The binder covered a helical surface on a phosphoenolpyruvate protein kinase sequence from a Gammaproteobacteria bacterium. Leucines and valines lined much of this surface, with a few polar side chains among them and basic residues at one end.

Target sequence: MNHYLKRWQYLEIACRPQVWRRAIKTALLVGTLLMLINQGDLLMRMQLDRKTVLKIILTYLVPYLVSTTSSVAAIVEHERLAD

Starting design, an 81-residue minibinder: SEEKRERVEDVFRQAADDVEITLKLFPDVGKEAALLAANILVDIATDLVLDDDDDDPEAEELVEERAEEFLEKVEEMVERQ

Modelled complex:
Amino acid sequence: MNHYLKRWQYLEIACRPQVWRRAIKTALLVGTLLMLINQGDLLMRMQLDRKTVLKIILTYLVPYLVSTTSSVAAIVEHERLAD
Amino acid sequence: SEEKRERVEDVFRQAADDVEITLKLFPDVGKEAALLAANILVDIATDLVLDDDDDDPEAEELVEERAEEFLEKVEEMVERQ
């Protein structure tokens, strides 16, 4: 069913500074790790064609989104308990 | 085109690899949070791959197919946690 939130509630919470600041930290740390693990040839080539740019964006976008949705879920749970 | 097809396949394959590793690094991520992130990622990846200026129904069909496959992979990942 609708497990937790309507879409606009996720967007509101995702825009909070504590959420996107944490998400940026996670993206920088985990994204750089992913670049080292999965994208070693990217680092060796340093060619910036469209395909390469998309891969770089995805490498940082994935941990950003996972951190954001996880933080939103945690905030929702915390707010329910505080009531 | 062949170049666009390769780009679509590479983007979704890369996304699946990245999600798999990210979920292993954060085993406490909830199933719903992971699936929501995957759906948002599909929306963003689709826009990045297709470029709004191109009207290419074959590319759109390929993206839908690869996106569905990607979401199935993420569901399997979260079921194994």
């Amino acid at each position: 069913m609708n497990h937790y939130l309507k879409r606009w509630q996720y967007l509101e919470i995702a825009c909070r500074p504590q959420v996107w600041r944490r998400a940026i930290k996670t993206a920088l740390l985990v994204g750089t790790l992913l670049m080292l693990i999965n994208q070693g040839d990217l680092l060796m080539r340093m060619q910036l064609d469209r395909k390469t740019v998309l891969k770089i964006i995805l490498t940082y976008l994935v941990p950003y989104l996972v951190s954001t949705t996880s933080s939103v879920a945690a905030i929702v749970e915390h707010e329910r308990l505080a009531d | 085109s062949e170049e666009k097809r390769e780009r679509v396949e590479d983007v979704f394959r890369q996304a699946a690899d990245d999600v798999e590793i990210t979920l292993k690094l954060f085993p406490d991520v909830g199933k719903e949070a992971a699936l929501l992130a995957a759906n948002i990622l599909v929306d963003i990846a689709t826009d990045l791959v297709l470029d709004d200026d191109d009207d290419d129904p074959e590319a759109e069909e390929l993206v839908e197919e690869r996106a569905e496959e990607f979401l199935e992979k993420v569901e399997e990942m979260v079921e194994r946690q």

All structures were computed rather than measured, so every effect on binding is a prediction. The binder's first two helices and their connecting loop faced the target. Each mutant carried swaps in the binder and was compared with its parent, the best design up to that point.

The first mutant, R7F with D51E, was predicted to bind more strongly than the starting design. In helix 1, the binder's Arg7 had lain near the target's like-charged Arg50, whereas Phe7 rested against the target's Lys51, Leu54 and Lys55. The ring plausibly removed a repulsion while covering nonpolar surface, which includes the stems of lysines. The binder's Gln14 also gained hydrogen bonds to the target's Thr59 and the Lys55 backbone, and Glu51 kept its predecessor's salt bridge to Arg50. This mutant became the parent.

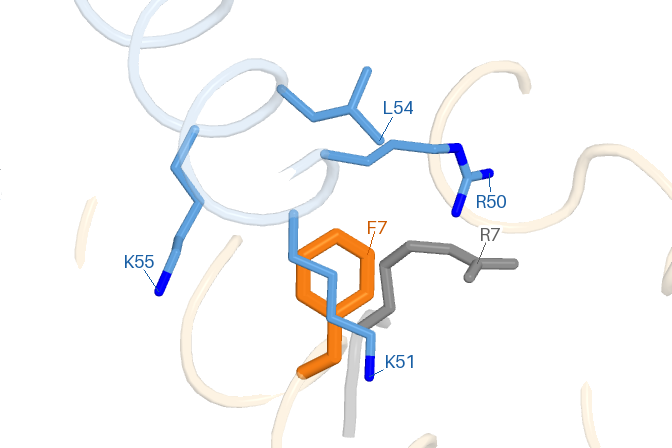
R7F beside the target's Arg50, Lys51, Leu54 and Lys55, with the old side chain in gray, the new one in orange and target residues in blue. Dashes in these pictures mark polar contacts in a single prediction; the text goes by what most predictions agree on, which may be fewer bonds.

The computed outcome of F7V with A45V was a loss of binding. Of the three target residues under the phenyl ring, Val7 reached only Lys51, and the binder's Gln14 lost its recently acquired hydrogen bonds. In helix 2, Val45 only grazed the target's Leu58, against which alanine had fitted. Valine may have been too short at position 7, although either swap could have contributed.

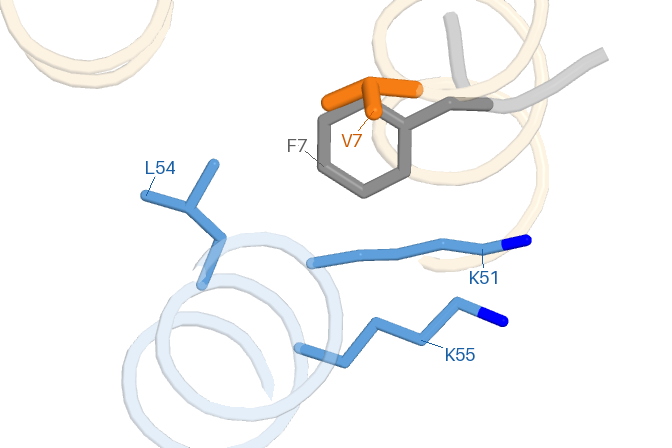
F7V with the target's Lys51, Leu54 and Lys55.

In silico, I40M, D53E and A67G together left binding about the same. Met40 in helix 2 met the target's Tyr10 and Leu65 just as isoleucine had, one hydrophobic side chain standing in for another. Binder positions 53 and 67 had no lasting contact with the target before or after. The parent was kept.

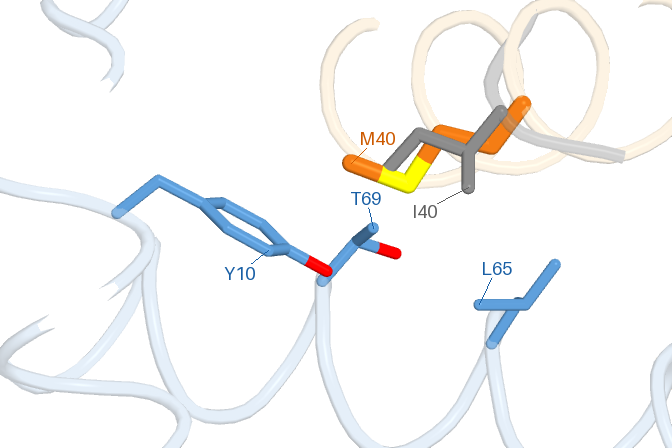
I40M near the target's Tyr10, Leu65 and Thr69.

For A15L, D52V and D53E, the modeled result was improved binding. None of the three original residues had held a stable contact. Now Leu15 in helix 1 lay against the target's Leu58, while in helix 2 Val52 covered the target's Lys51 and Leu54 and Glu53 formed a salt bridge with Lys51. Added nonpolar contact and charge pairing probably outweighed the loss of the bridge between the binder's Glu51 and the target's Arg50. All three swaps passed into the new parent.

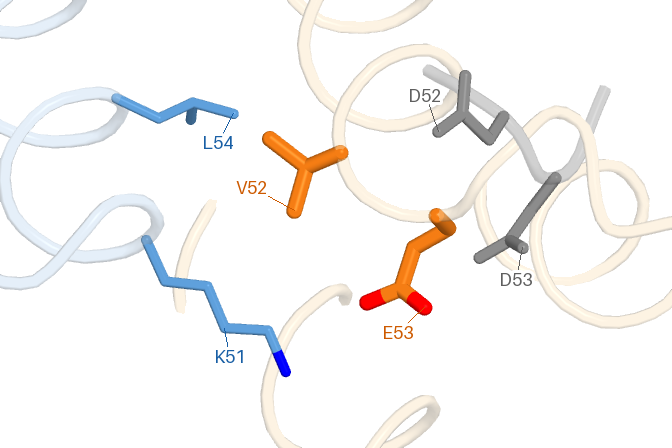
D52V and D53E with the target's Lys51 and Leu54, the old binder laid onto the new pose.

The combination of L25V, F26L and L36Y probably made little difference to binding. Val25 and the loop residue Leu26 largely withdrew from the target's Val30, though Leu26 still met Thr26. In helix 2, Tyr36 kept leucine's contacts with the target's Tyr10 and Thr69 and added Leu5. Small gains and losses may have canceled.

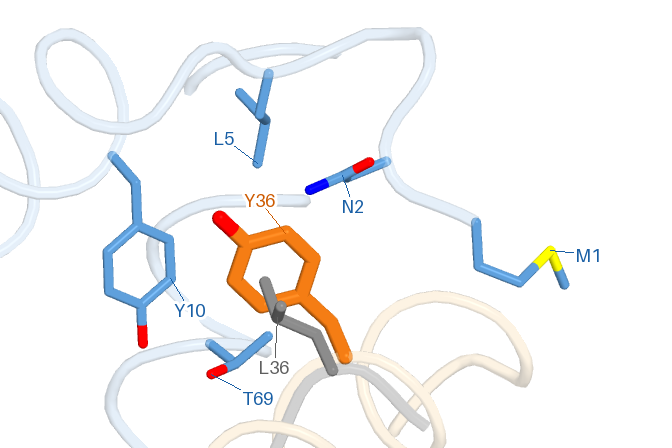
L36Y among the target's Met1, Asn2, Leu5, Tyr10 and Thr69.

Relative to the parent, I21V with V29D weakened the predicted association. Val21 preserved isoleucine's contact with the target's Leu34. In the loop, however, Val29 had rested on the target's Val66 and Ser70, and Asp29 offered only a hydrogen bond to Ser70. That bond may not have repaid the cost of setting a charge beside a hydrophobic patch.

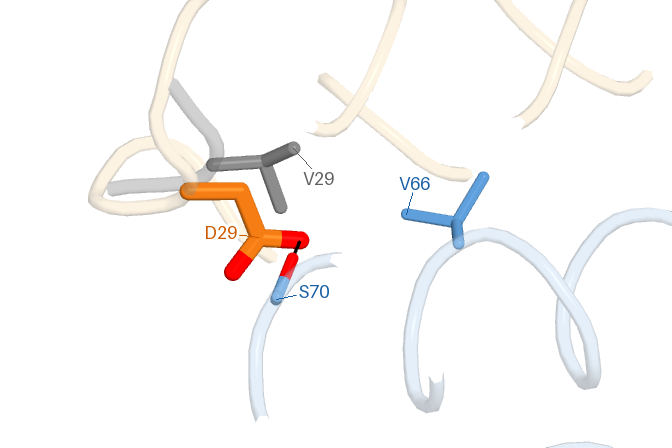
V29D next to the target's Val66 and Ser70.

The L15M and L36K mutant was expected to bind on a par with the parent. Met15 took over the contact with the target's Leu58, and Lys36 still lay along the target's Tyr10 and Thr69. Lysine can supply a hydrocarbon stem while leaving its charge in water, which may explain the tolerance.

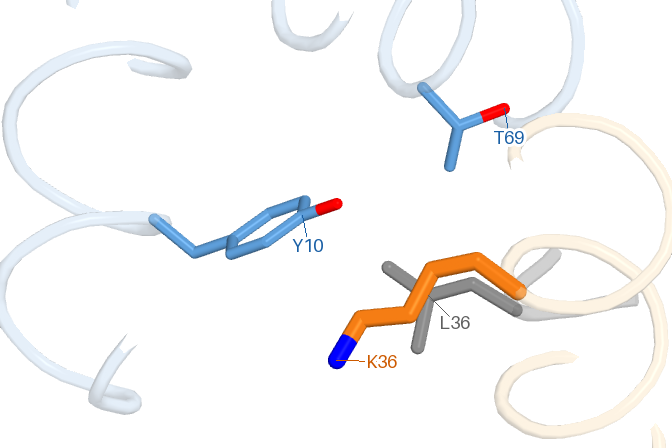
L36K with the target's Tyr10 and Thr69.

The predicted effect of L15A with L25I was no real change in binding. Ile25 met the target's Val30 as leucine had. Ala15 gave up the target's Leu58 and only brushed Val62, suggesting that Leu15 had contributed little to the earlier gain and that the swaps at binder positions 52 and 53 had mattered more.

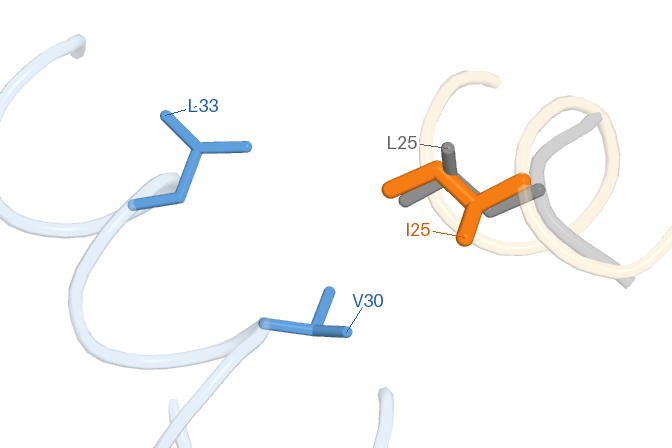
L25I near the target's Val30 and Leu33.

When modeled, F7Y with A33Q looked about even with the parent. Tyr7 stayed on the target's Lys51 and Lys55, trading contact with Leu54 for a hydrogen bond to the Lys51 backbone, so either aromatic ring seemed to serve. In helix 2, Gln33 retained alanine's backbone hydrogen bond to the target's Thr69 and also reached Ala73, without evident benefit.

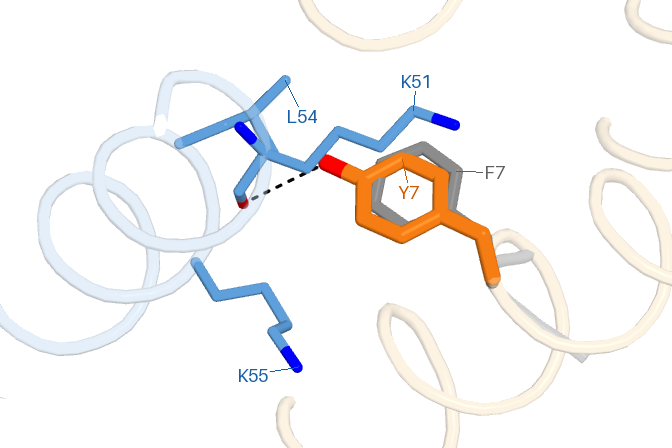
F7Y against the target's Lys51, Leu54 and Lys55.

For L15E with A45S, the calculation left binding essentially unaffected. Glu15 made only glancing contact with the target's Leu58, again implying that leucine was dispensable at this binder position. Ser45, close to alanine in size, remained against Leu58.

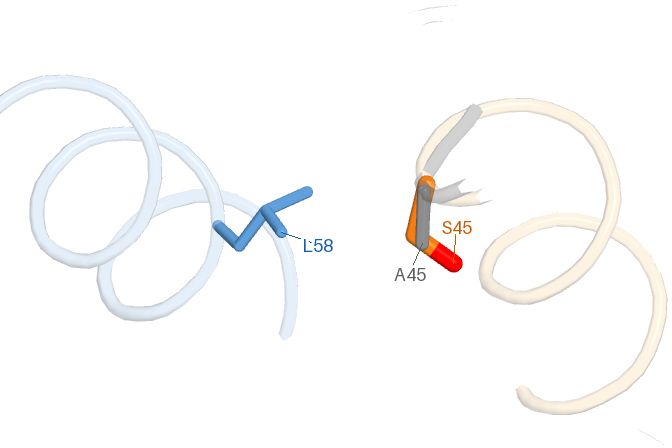
A45S beside the target's Leu58.

Together, D10A, F26L and L36I probably had no appreciable effect on binding. Ala10 in helix 1 gave up a salt bridge to the target's Lys55, Leu26 lost the target's Val30, and Ile36 kept Thr69 but lost Tyr10. These contacts were apparently expendable, as exposed salt bridges often are when water competes for both partners.

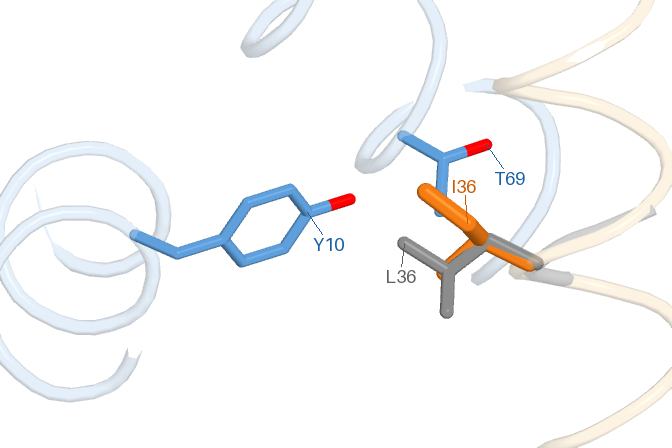
L36I with the target's Tyr10 and Thr69.

Compared with the parent, T22L with A37K greatly weakened the computed association. Thr22 in helix 1 had sat against the target's Pro63 and Val66, and Ala37 in helix 2 against the target's Leu65 and Val66. The mutant could not be placed reliably on the target, so its contacts were unknown. Larger side chains may have crowded this close approach, with lysine also burying a charge, but the two effects could not be separated.

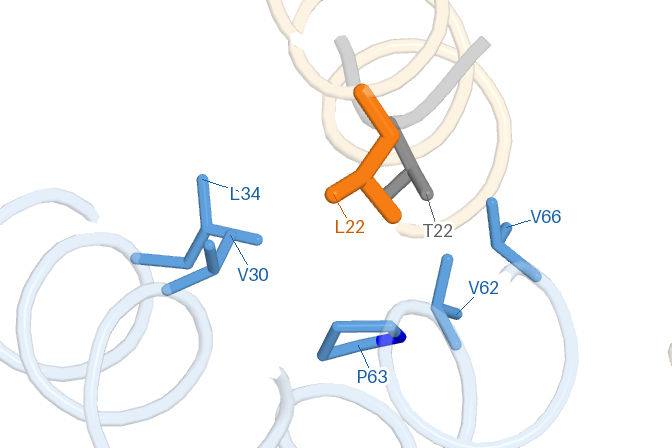
T22L with the target's Val30, Leu34, Val62, Pro63 and Val66.

The mutant bearing V19K and L25Y was expected to bind more weakly than the parent. In helix 1, Lys19 extended over the target's Val62 and Val66, where valine had met only Val62. Tyr25 kept the contact with the target's Val30, but the binder's neighboring Phe26 lost it. A charge between two target valines was a likely liability, even though the lysine touched more of the surface.

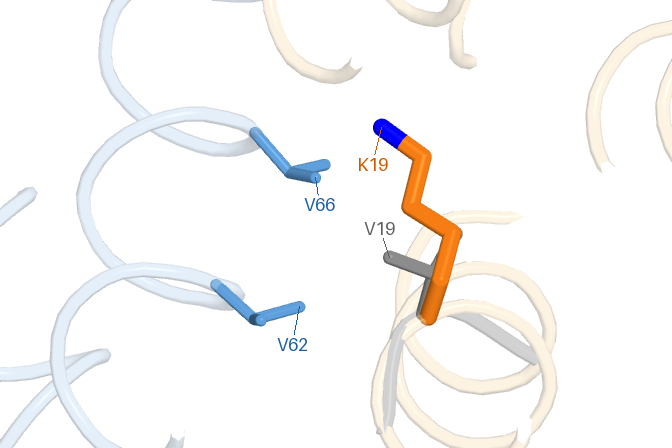
V19K over the target's Val62 and Val66.

The modeled outcome of L23V, L41E and E53D was a loss of binding. Binder position 23 lost only a marginal contact with the target's Val66, and Asp53 maintained the salt bridge to the target's Lys51. Glu41 in helix 2 faced the same target residues as leucine had: Leu61, Val62 and Leu65. Stripping water from a carboxylate in such nonpolar surroundings was the most plausible cost.

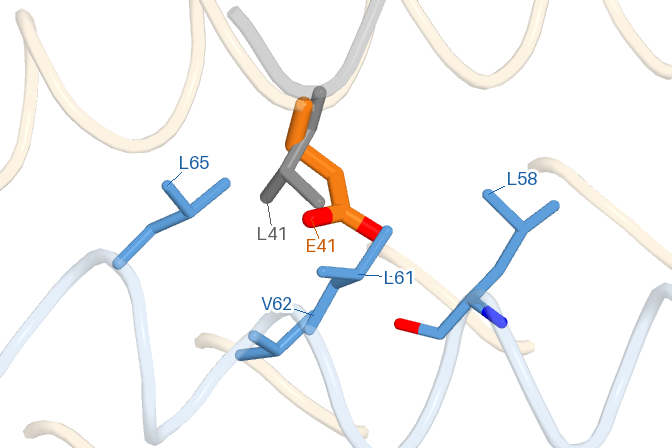
L41E among the target's Leu58, Leu61, Val62 and Leu65.

In silico, Q14W with E53W bound far more weakly than the parent. The binder's Gln14 had hydrogen-bonded to the target's Gln39, Thr59 and the Lys55 backbone. Trp14 leaned on the target's Gln39, Leu42 and Lys55 but formed none of those bonds, and Trp53 touched the target's Lys51 without a salt bridge. Bulk seemed a poor substitute for matched polar partners.

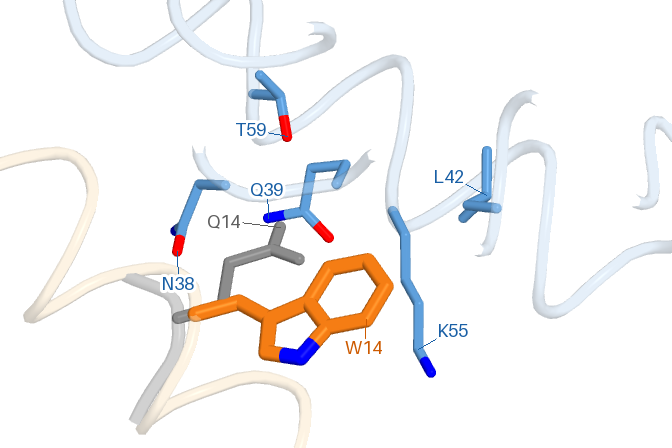
Q14W with the target's Asn38, Gln39, Leu42, Lys55 and Thr59.

For F7R, F26N and V52D, the prediction was much poorer binding. Arg7 again approached the target's Arg50, and with Asp52 making no stable contact, neither position covered the target's Lys51 or Leu54. Asn26 left the target's Thr26 and scarcely reached Val30. The decline was consistent with renewed repulsion and lost nonpolar contact at both ends of the interface.

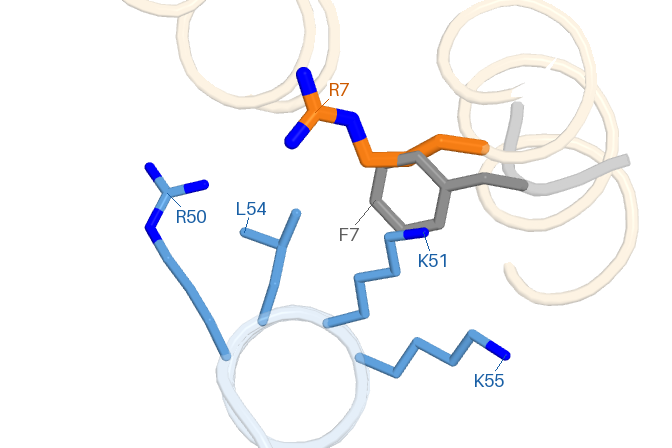
F7R near the target's Arg50, Lys51, Leu54 and Lys55.

The best design overall was the fourth mutant, which carried R7F, A15L, D51E, D52V and D53E and was predicted to bind far better than the starting design, with a confidently modeled interface.

Final sequence: SEEKREFVEDVFRQLADDVEITLKLFPDVGKEAALLAANILVDIATDLVLEVEDDDPEAEELVEERAEEFLEKVEEMVERQ

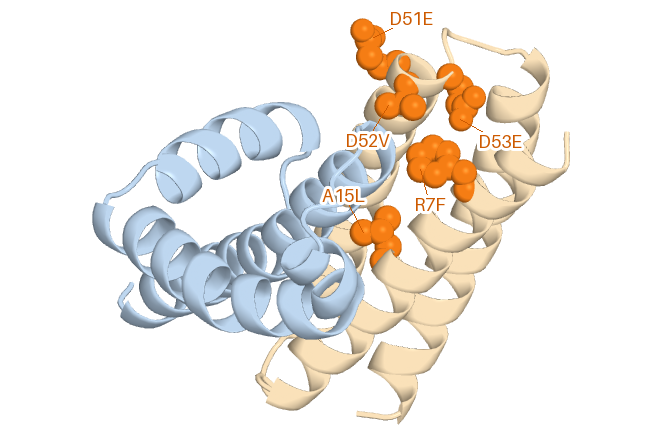
The whole final complex, with the target in pale blue, the binder in pale orange and the side chains that differ from the start as orange spheres.

Most swaps were made in groups, so preferences at single positions remained inferences. The predictions favored a hydrophobic face along the target's helix from Leu54 to Val66, with the binder's Val19, Val29 and Leu41 nonpolar and Thr22 and Ala37 compact. At the basic end, they favored an aromatic ring at binder position 7, a nonpolar residue at 52 and an acid at 53 to pair with the target's Lys51. The polar patch around the target's Asn38, Gln39 and Thr59 suited the hydrogen bonding of the binder's Gln14 and Asp18, while binder positions 15 and 36 accepted varied side chains. The changes to avoid were a positive charge at position 7, charges at 19, 29, 37 or 41, and added bulk at 14, 22 or 37.